# Antibody Fv recognition of a B box-type domain

The target is a B box-type domain-containing protein from Thermodesulfobacteriales.

Target sequence, possibly a single domain: MPNLKRAKKYASGRCEFCGEERPLVWRCRRCGFTVCQVCLSRDQKYFSCNAITWVCPNCLNWETL

Starting Fv, numbered sequentially along each chain: VH: EVQLLESGGGLVQPGGSLRLSCAASGFTVGEANMNWVRQAPGKGLEWVSSIEADEGDTYYADSLKGRFTISRDNSKNTLYLQMNSLRAEDTAVYYCARIDSSAFDIWGQGTLVTVSS VL: QSVLTQPPSASGTPGQRVTISCTGTSSNIGAGVSVSWYQQLPGTAPKLLIYGNNYRHSGVPNRFSGSKSGTSASLAISGLRSEDFADYYCGTYDRSLDGRVFGGGTRLEIK

Co-folded model of the target and the binder:
């Protein structure tokens, strides 16, 4: 099994922003919002996304990439 | 198959204490945002508490602060709700629920807590 | 008082369409926070219908649909069936409360 702490940032799932099933989505720890890499790349301003962090649009929690 | 099974409900006097358990199967409780949601007889749903995945930061509804404690035991894959200083208005069915994609995607069957004098 | 406002009841006839509204505030739906919908059949636990405003949960028929505009969200149920008799709840996250909130529920009756 992969290391659970490292796998906790992301896993397969559905992107809540675009609705697509993806092999990798990022999850907000606080509210469970999910977003794929495609959406983060296309809407960087919306997610306040840079090379290191993104911000959950639901609860405003900061997440690392 | 993903399942949640609550237990520990029952009849308790005002001022008493009770610990609810929620056994999870099909996923690891420590990797999920886990919650308690309650429903008083004939009433609507009310969020009680959550524990975040991983680091396990906890959050509580304002009306319940100081009386209830959410916790988990990852070795038993079990979520808990310690309820102290119980009042009549705490009478409800208590559901264990998981959040994914900003929504409660898995619910247990609920366990009834009755607080009566 | 629930944070999200729903009508306490709704009704429709078999085959018709009904909508159930959910009105929030600027600290939740009005702030752009996503909405979910739950069905609770009599005597059972709630189950997820809609997440992310308009995505159906696995196994939910496509006659259930969700939408959001401004401070409000709506659940639409088309092709009403007798099995749709249930309570329906909207839910979201509230930034001011740092917690989850639900509507008061809507009892849907099929006439």
């Amino acid at each position: 099994m992969p290391n659970l702490k490292r796998a906790k940032k992301y896993a397969s799932g559905r992107c809540e922003f675009c609705g697509e099933e993806r092999p990798l989505v990022w999850r907000c720890r606080r509210c469970g919002f999910t977003v794929c890499q495609v959406c983060l790349s296309r809407d960087q301003k919306y997610f306040s996304c840079n090379a290191i962090t993104w911000v959950c649009p639901n609860c405003l929690n900061w997440e690392t990439l | 198959e993903v399942q949640l099974l609550e237990s520990g409900g029952g009849l308790v006097q005002p001022g008493g204490s009770l610990r609810l358990s929620c056994a999870a199967s099909g996923f690891t409780v420590g990797e999920a945002n886990m919650n308690w949601v309650r429903q008083a007889p004939g009433k609507g749903l009310e969020w009680v508490s959550s524990i975040e995945a991983d680091e396990g930061d906890t959050y509580y509804a304002d009306s319940l602060k100081g009386r209830f404690t959410i916790s988990r035991d990852n070795s038993k894959n079990t979520l808990y709700l310690q309820m102290n200083s119980l009042r009549a208005e705490d009478t409800a069915v208590y559901y264990c629920a998981r959040i994914d994609s900003s929504a409660f995607d898995i619910w247990g069957q609920g366990t009834l807590v009755t607080v009566s004098s | 008082q629930s944070v999200l406002t729903q009508p306490p009841s709704a009704s429709g006839t078999p085959g018709q369409r009904v909508t159930i509204s959910c009105t929030g505030t600027s600290s939740n739906i009005g702030a752009g926070v996503s909405v979910s919908w739950y069905q609770q059949l009599p005597g059972t636990a709630p189950k997820l219908l809609i997440y992310g405003n308009n995505y159906r949960h696995s196994g939910v028929p496509n006659r259930f649909s969700g939408s959001k505009s401004g401070t409000s969200a709506s659940l639409a149920i088309s092709g009403l069936r007798s099995e749709d008799f249930a309570d329906y709840y909207c839910g979201t996250y509230d930034r001011s409360l740092d917690g989850r909130v639900f509507g008061g529920g809507t009892r849907l009756e099929i006439k």

All structures and binding outcomes here are computer predictions, not measurements.

## 1. Light-chain p.Gly32Tyr

The p.Gly32Tyr variant is predicted to bind the target far worse than the starting design, which remains the template. Gly32, in CDR-L1, only grazes target Asn58, and with tyrosine there the complex cannot be modelled reliably. The loop may need glycine's small size or backbone freedom.

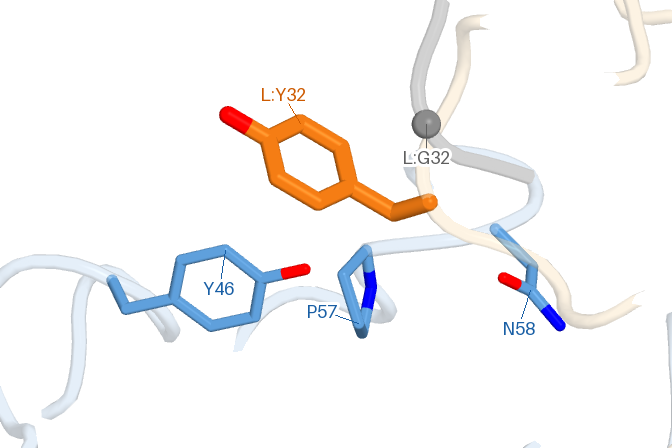
Light-chain p.Gly32Tyr laid onto the earlier pose near target Tyr46, Pro57 and Asn58, with the old residue gray, the new one orange and the target's blue. These views use one predicted model apiece and draw its polar contacts as dashes; the text goes by what most predictions agree on, which may be fewer bonds.

## 2. Light-chain p.Tyr55Ile

With p.Tyr55Ile, the modelled Fv is about as tight a binder as the template, which is kept. In CDR-L2, Tyr55 lies against target Glu16, Cys18 and Gly19 and hydrogen-bonds to the backbone of Phe17 and Gly19. Isoleucine retains only the packing with Glu16 and Gly19. A new salt bridge from light-chain Asp98 to target Arg30 may offset the loss.

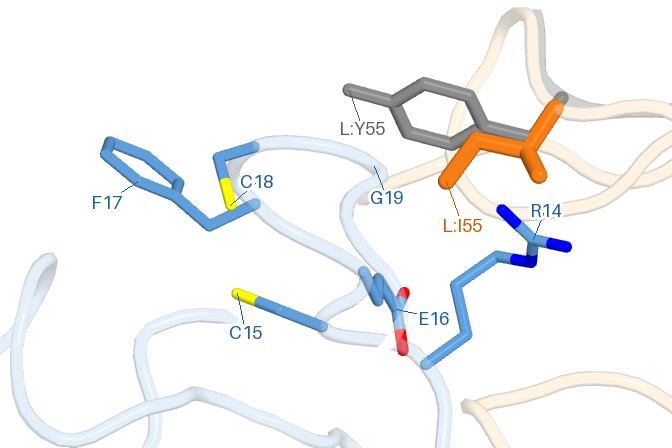
Light-chain p.Tyr55Ile beside target Arg14 through Gly19.

## 3. Heavy-chain p.Glu31Val, p.Glu55Gln and p.Ser102Lys

The predicted change in binding for p.Glu31Val, p.Glu55Gln and p.Ser102Lys together is a large decrease, so the template stands. Beforehand, heavy-chain Glu31 brushes target Lys8, and heavy-chain Glu55 pairs with target Arg29. Ser102, in CDR-H3, hydrogen-bonds to target Glu16 and Asn58 and the backbone of Gly32 and Phe33. The variant has no dependable docked structure. Lysine could disrupt the serine's network, but this step cannot separate the mutations.

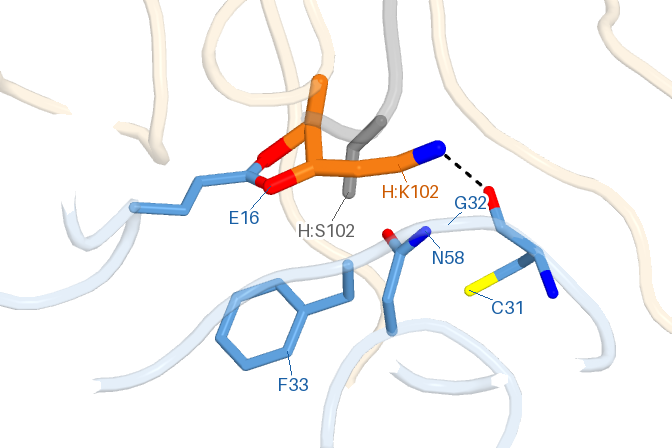
Heavy-chain p.Ser102Lys among target Glu16, Gly32, Phe33 and Asn58.

## 4. Light-chain p.Tyr55Phe

The p.Tyr55Phe variant is predicted to bind better and becomes the template. Removing the hydroxyl gives up the hydrogen bonds to the target backbone, but the ring now rests against target Phe17 as well as Glu16, Cys18 and Gly19. Light-chain Asp98 again gains its salt bridge to target Arg30. Because isoleucine brings that bridge without an improvement, broad nonpolar coverage by the ring is the likelier advantage.

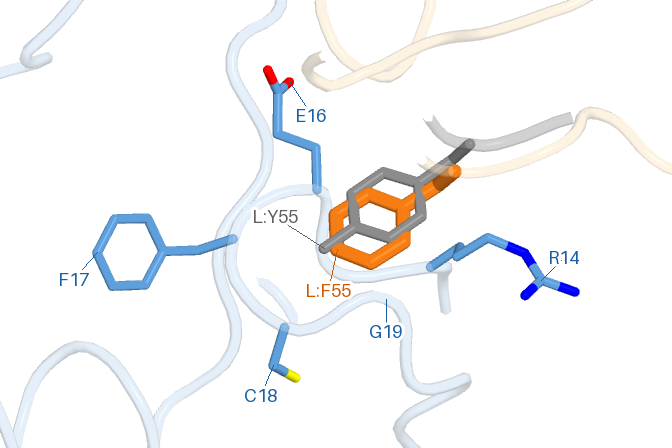
Light-chain p.Tyr55Phe beside target Glu16, Phe17, Cys18 and Gly19.

## 5. Heavy-chain p.Ser102Leu

With p.Ser102Leu, the Fv is expected to be a far looser binder than the template, and the mutation is dropped. Leucine has no hydroxyl to sustain serine's polar contacts around target Glu16 and Asn58, and it needs more room. Either could matter, although no trustworthy binding geometry emerges to show which.

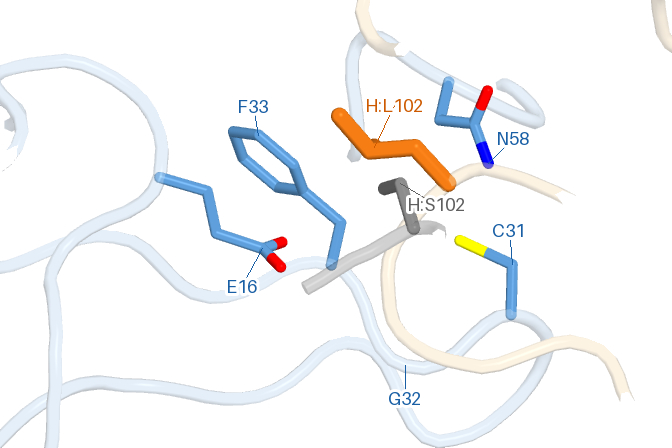
Heavy-chain p.Ser102Leu among target Glu16, Gly32, Phe33 and Asn58.

## 6. Light-chain p.Tyr93Asn

For p.Tyr93Asn, computed binding is essentially unchanged, and the template keeps tyrosine. This CDR-L3 ring leans on target Cys59, whereas asparagine only skims Cys31, Asn58 and Cys59. Heavy-chain Ser101 meanwhile gains contact with target Glu16. The ring's contribution appears modest or readily compensated.

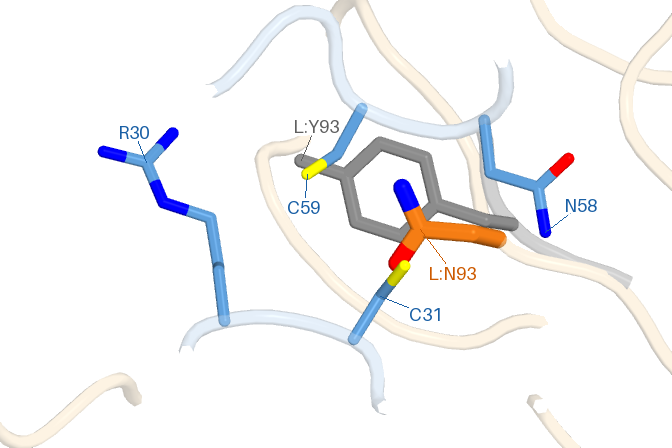
Light-chain p.Tyr93Asn near target Cys31, Asn58 and Cys59.

## 7. Light-chain p.Val33Asn

The p.Val33Asn variant is predicted to bind about as well as the template and is not adopted. Like valine, asparagine at this CDR-L1 position sits against target Asn58, and it adds a hydrogen bond to that residue's backbone. The bridge from light-chain Asp98 to target Arg30 disappears, perhaps cancelling the gain.

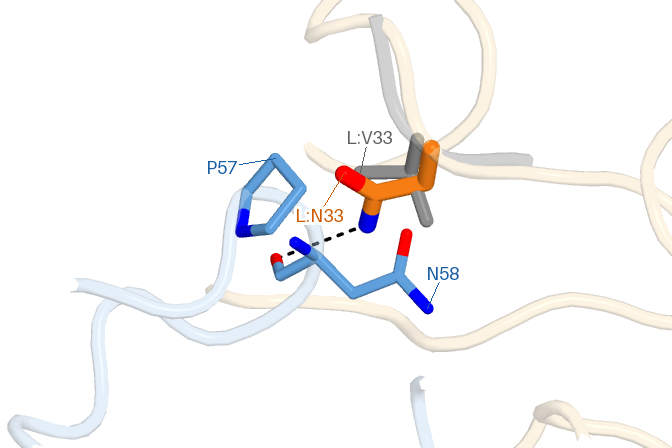
Light-chain p.Val33Asn beside target Pro57 and Asn58.

## 8. Heavy-chain p.Asn33Leu

With p.Asn33Leu, the modelled Fv is a tighter binder and becomes the template. Asn33, in CDR-H1, hydrogen-bonds to the backbone of target Arg29 and Arg30; leucine instead settles against target Cys31. Heavy-chain Glu52 loses its packing with target Arg30, and heavy-chain Glu55 its salt bridge to Arg29. Improvement despite these losses suggests that nonpolar contact with the cysteine suits this site better than a partly buried amide does.

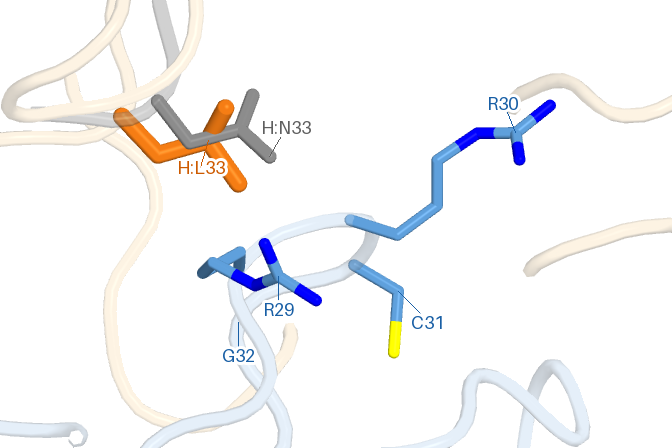
Heavy-chain p.Asn33Leu beside target Arg29, Arg30 and Cys31.

## 9. Heavy-chain p.Ser102Asp

The predicted effect of p.Ser102Asp is a large fall in binding, so serine stays. Aspartate preserves the backbone hydrogen bond with target Gly32 and a bond to Asn58, but loses those to Glu16 and Phe33. It also puts a negative charge close to target Glu16. Repulsion probably contributes, while the leucine result suggests a broader need for a small, neutral hydrogen-bond donor.

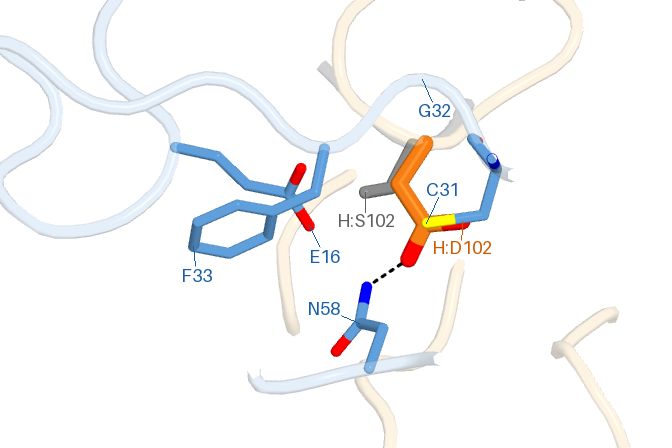
Heavy-chain p.Ser102Asp among target Glu16, Gly32, Phe33 and Asn58.

## 10. Heavy-chain p.Leu33Val and p.Glu52Tyr, light-chain p.Phe55Tyr

The variant combining p.Leu33Val, p.Glu52Tyr and p.Phe55Tyr is predicted to bind far worse and is set aside. In the template, heavy-chain Leu33 meets target Cys31, heavy-chain Glu52 meets target Arg29, and light-chain Phe55 covers target Glu16 through Gly19. The variant cannot be placed on the target with confidence. Restoring tyrosine reverses the favorable mutation of step 4, but each mutation's share of the loss is unknown.

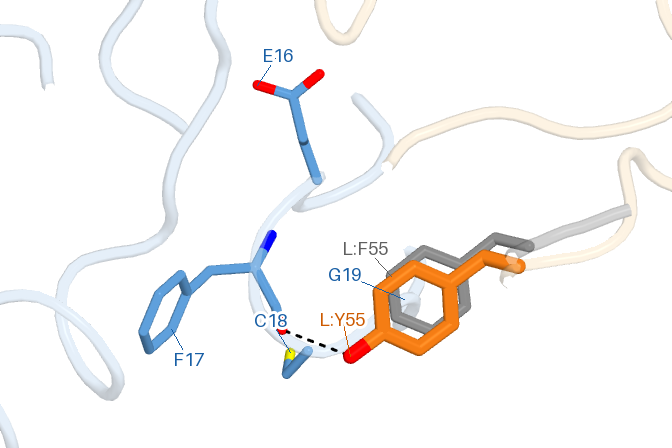
Light-chain p.Phe55Tyr beside target Glu16 through Gly19.

## 11. Light-chain p.Arg95Trp

With p.Arg95Trp, the Fv is computed to be a much looser binder, and the template is retained. Arg95, in CDR-L3, hydrogen-bonds to the backbone of target Pro57 and Asn58 while lying along Leu60. Tryptophan keeps the Asn58 and Leu60 contacts but loses the bond to Pro57. Its rigid ring probably cannot reproduce the reach and spread of arginine's donor groups.

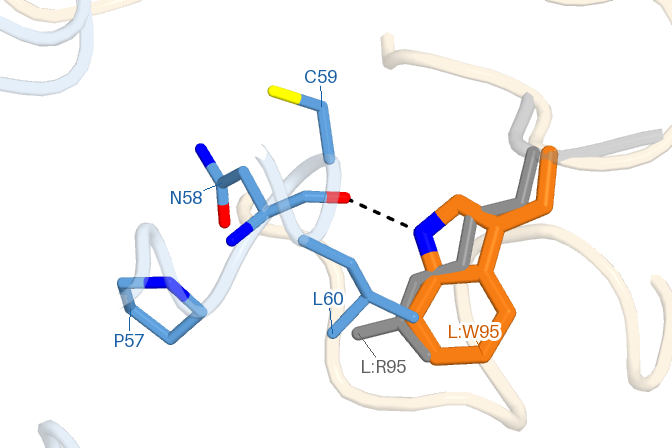
Light-chain p.Arg95Trp beside target Pro57 through Leu60.

## 12. Light-chain p.Arg95Thr

For p.Arg95Thr, predicted binding drops sharply, so arginine stays. The short threonine scarcely reaches target Asn58 and forfeits the backbone bonds and the Leu60 contact. Heavy-chain Ser101 also loses its backbone hydrogen bond to target Thr34. Together with tryptophan, this suggests that the site needs both length and hydrogen-bonding capacity.

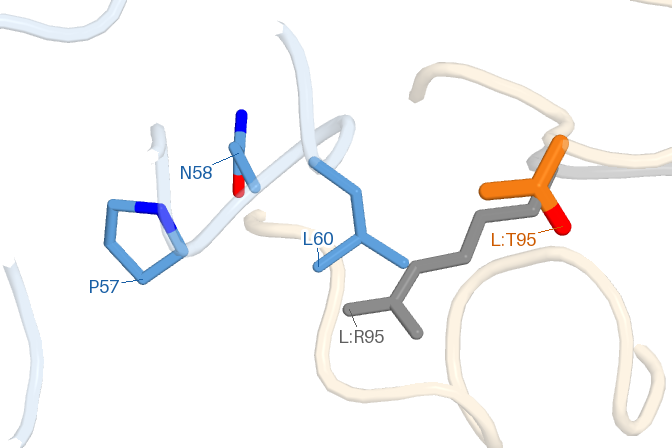
Light-chain p.Arg95Thr near target Pro57, Asn58 and Leu60.

## 13. Light-chain p.Val33Leu

The p.Val33Leu variant is expected to bind worse and is not carried forward. Leucine contacts target Asn58 as valine does, but neighboring light-chain Ser34 loses its side-chain and backbone hydrogen bonds to that residue. Since asparagine is tolerated here, leucine's greater nonpolar bulk may be what disturbs the local fit.

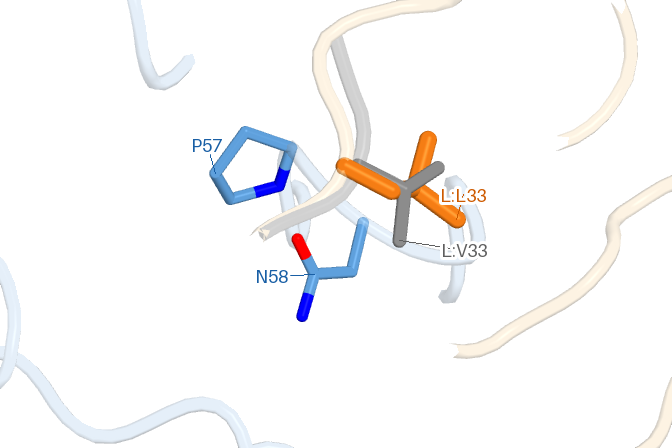
Light-chain p.Val33Leu beside target Pro57 and Asn58.

## 14. Light-chain p.Tyr93Lys

With p.Tyr93Lys, the modelled Fv binds about as tightly as the template, which is unchanged. Tyrosine by now rests against target Cys31 and Cys59, and lysine makes only glancing contact with them. Heavy-chain Ser101 switches from backbone to side chain in bonding to target Thr34. As with asparagine, the ring appears dispensable.

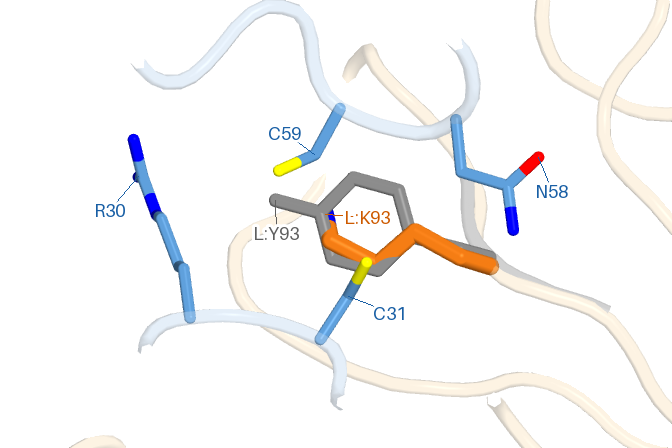
Light-chain p.Tyr93Lys near target Arg30, Cys31, Asn58 and Cys59.

## 15. Light-chain p.Ser34Asp, p.Asn53Ser and p.His57Asn

The predicted change in binding for p.Ser34Asp, p.Asn53Ser and p.His57Asn is an increase, and all enter the template. In CDR-L1, Asp34 keeps a backbone hydrogen bond to target Asn58 but loses serine's side-chain bonds to Glu16 and Asn58. It now presses against Glu16 despite their like charges. In CDR-L2, position 53 has no lasting target contact before or after, while Asn57 gains a hydrogen bond to target Arg14 that histidine lacks.

Elsewhere, heavy-chain Glu52 and Glu55 gain salt bridges to target Arg30 and Arg29, respectively, and heavy-chain Tyr59 gains a hydrogen bond to Arg30. These additions may outweigh the repulsion, but no single mutation can be credited.

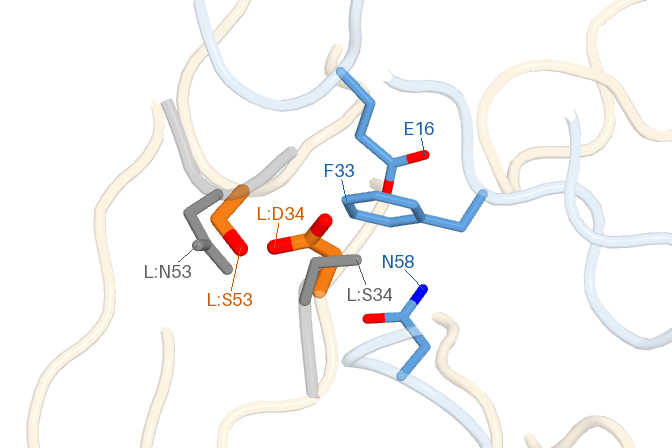
Light-chain p.Ser34Asp and p.Asn53Ser with target Glu16, Phe33 and Asn58.

## 16. Light-chain p.Gly52Ala

The p.Gly52Ala variant is predicted to bind worse, so the template keeps glycine. The added methyl group in CDR-L2 turns a faint contact with target Glu16 into close packing, but heavy-chain Glu52 and Glu55 lose their salt bridges to target Arg30 and Arg29. The extra bulk may shift the target enough to weaken contacts across the interface.

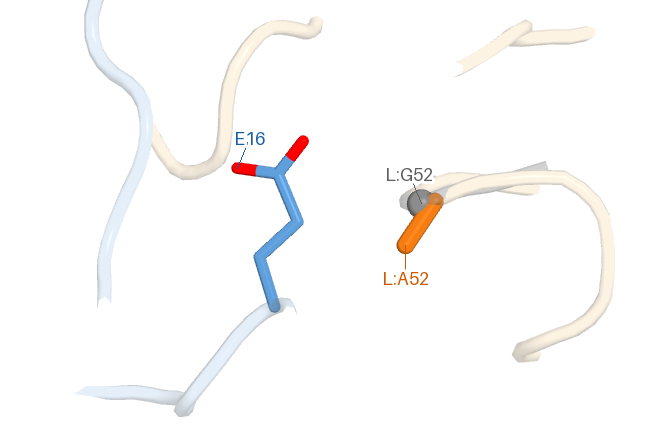
Light-chain p.Gly52Ala beside target Glu16.

## What the predictions favor

The best design is the template from step 15, with a confidently modelled interface and far better predicted binding than the start. It carries heavy-chain p.Asn33Leu and light-chain p.Ser34Asp, p.Asn53Ser, p.Tyr55Phe and p.His57Asn.

Final Fv: VH: EVQLLESGGGLVQPGGSLRLSCAASGFTVGEALMNWVRQAPGKGLEWVSSIEADEGDTYYADSLKGRFTISRDNSKNTLYLQMNSLRAEDTAVYYCARIDSSAFDIWGQGTLVTVSS VL: QSVLTQPPSASGTPGQRVTISCTGTSSNIGAGVDVSWYQQLPGTAPKLLIYGSNFRNSGVPNRFSGSKSGTSASLAISGLRSEDFADYYCGTYDRSLDGRVFGGGTRLEIK

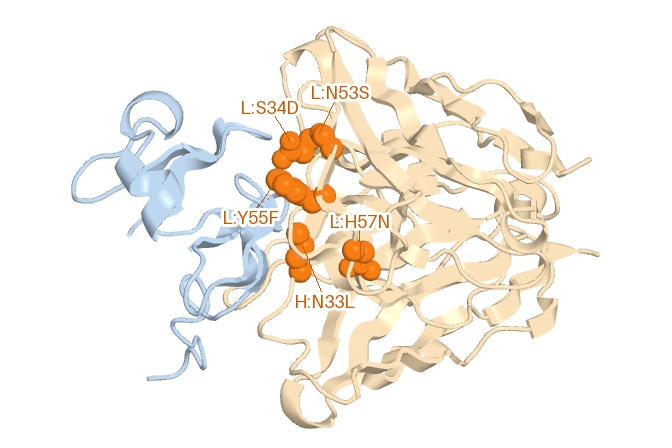
The final complex, with the target pale blue, the binder pale orange and side chains that differ from the start as orange spheres.

The predictions favor precise polar anchors: a small serine at heavy-chain 102, bonding to target Glu16, Gly32 and Asn58, and a long arginine at light-chain 95, reaching the backbone of target Pro57 and Asn58. Nonpolar side chains are preferred at heavy-chain 33, where leucine meets target Cys31, and at light-chain 55, where phenylalanine covers target Glu16 through Gly19.

Acidic residues complement the target's Lys5, Arg27, Arg29 and Arg30 in the best model: heavy-chain Glu52, Glu55 and Asp100 and light-chain Asp98, none of them tested alone. Light-chain Asp34, Ser53 and Asn57 are supported only as a set, while light-chain 93 tolerates asparagine or lysine.

The predictions argue against bulk or charge at heavy-chain 102, tryptophan or threonine at light-chain 95, leucine at light-chain 33, and enlarging light-chain Gly32 or Gly52.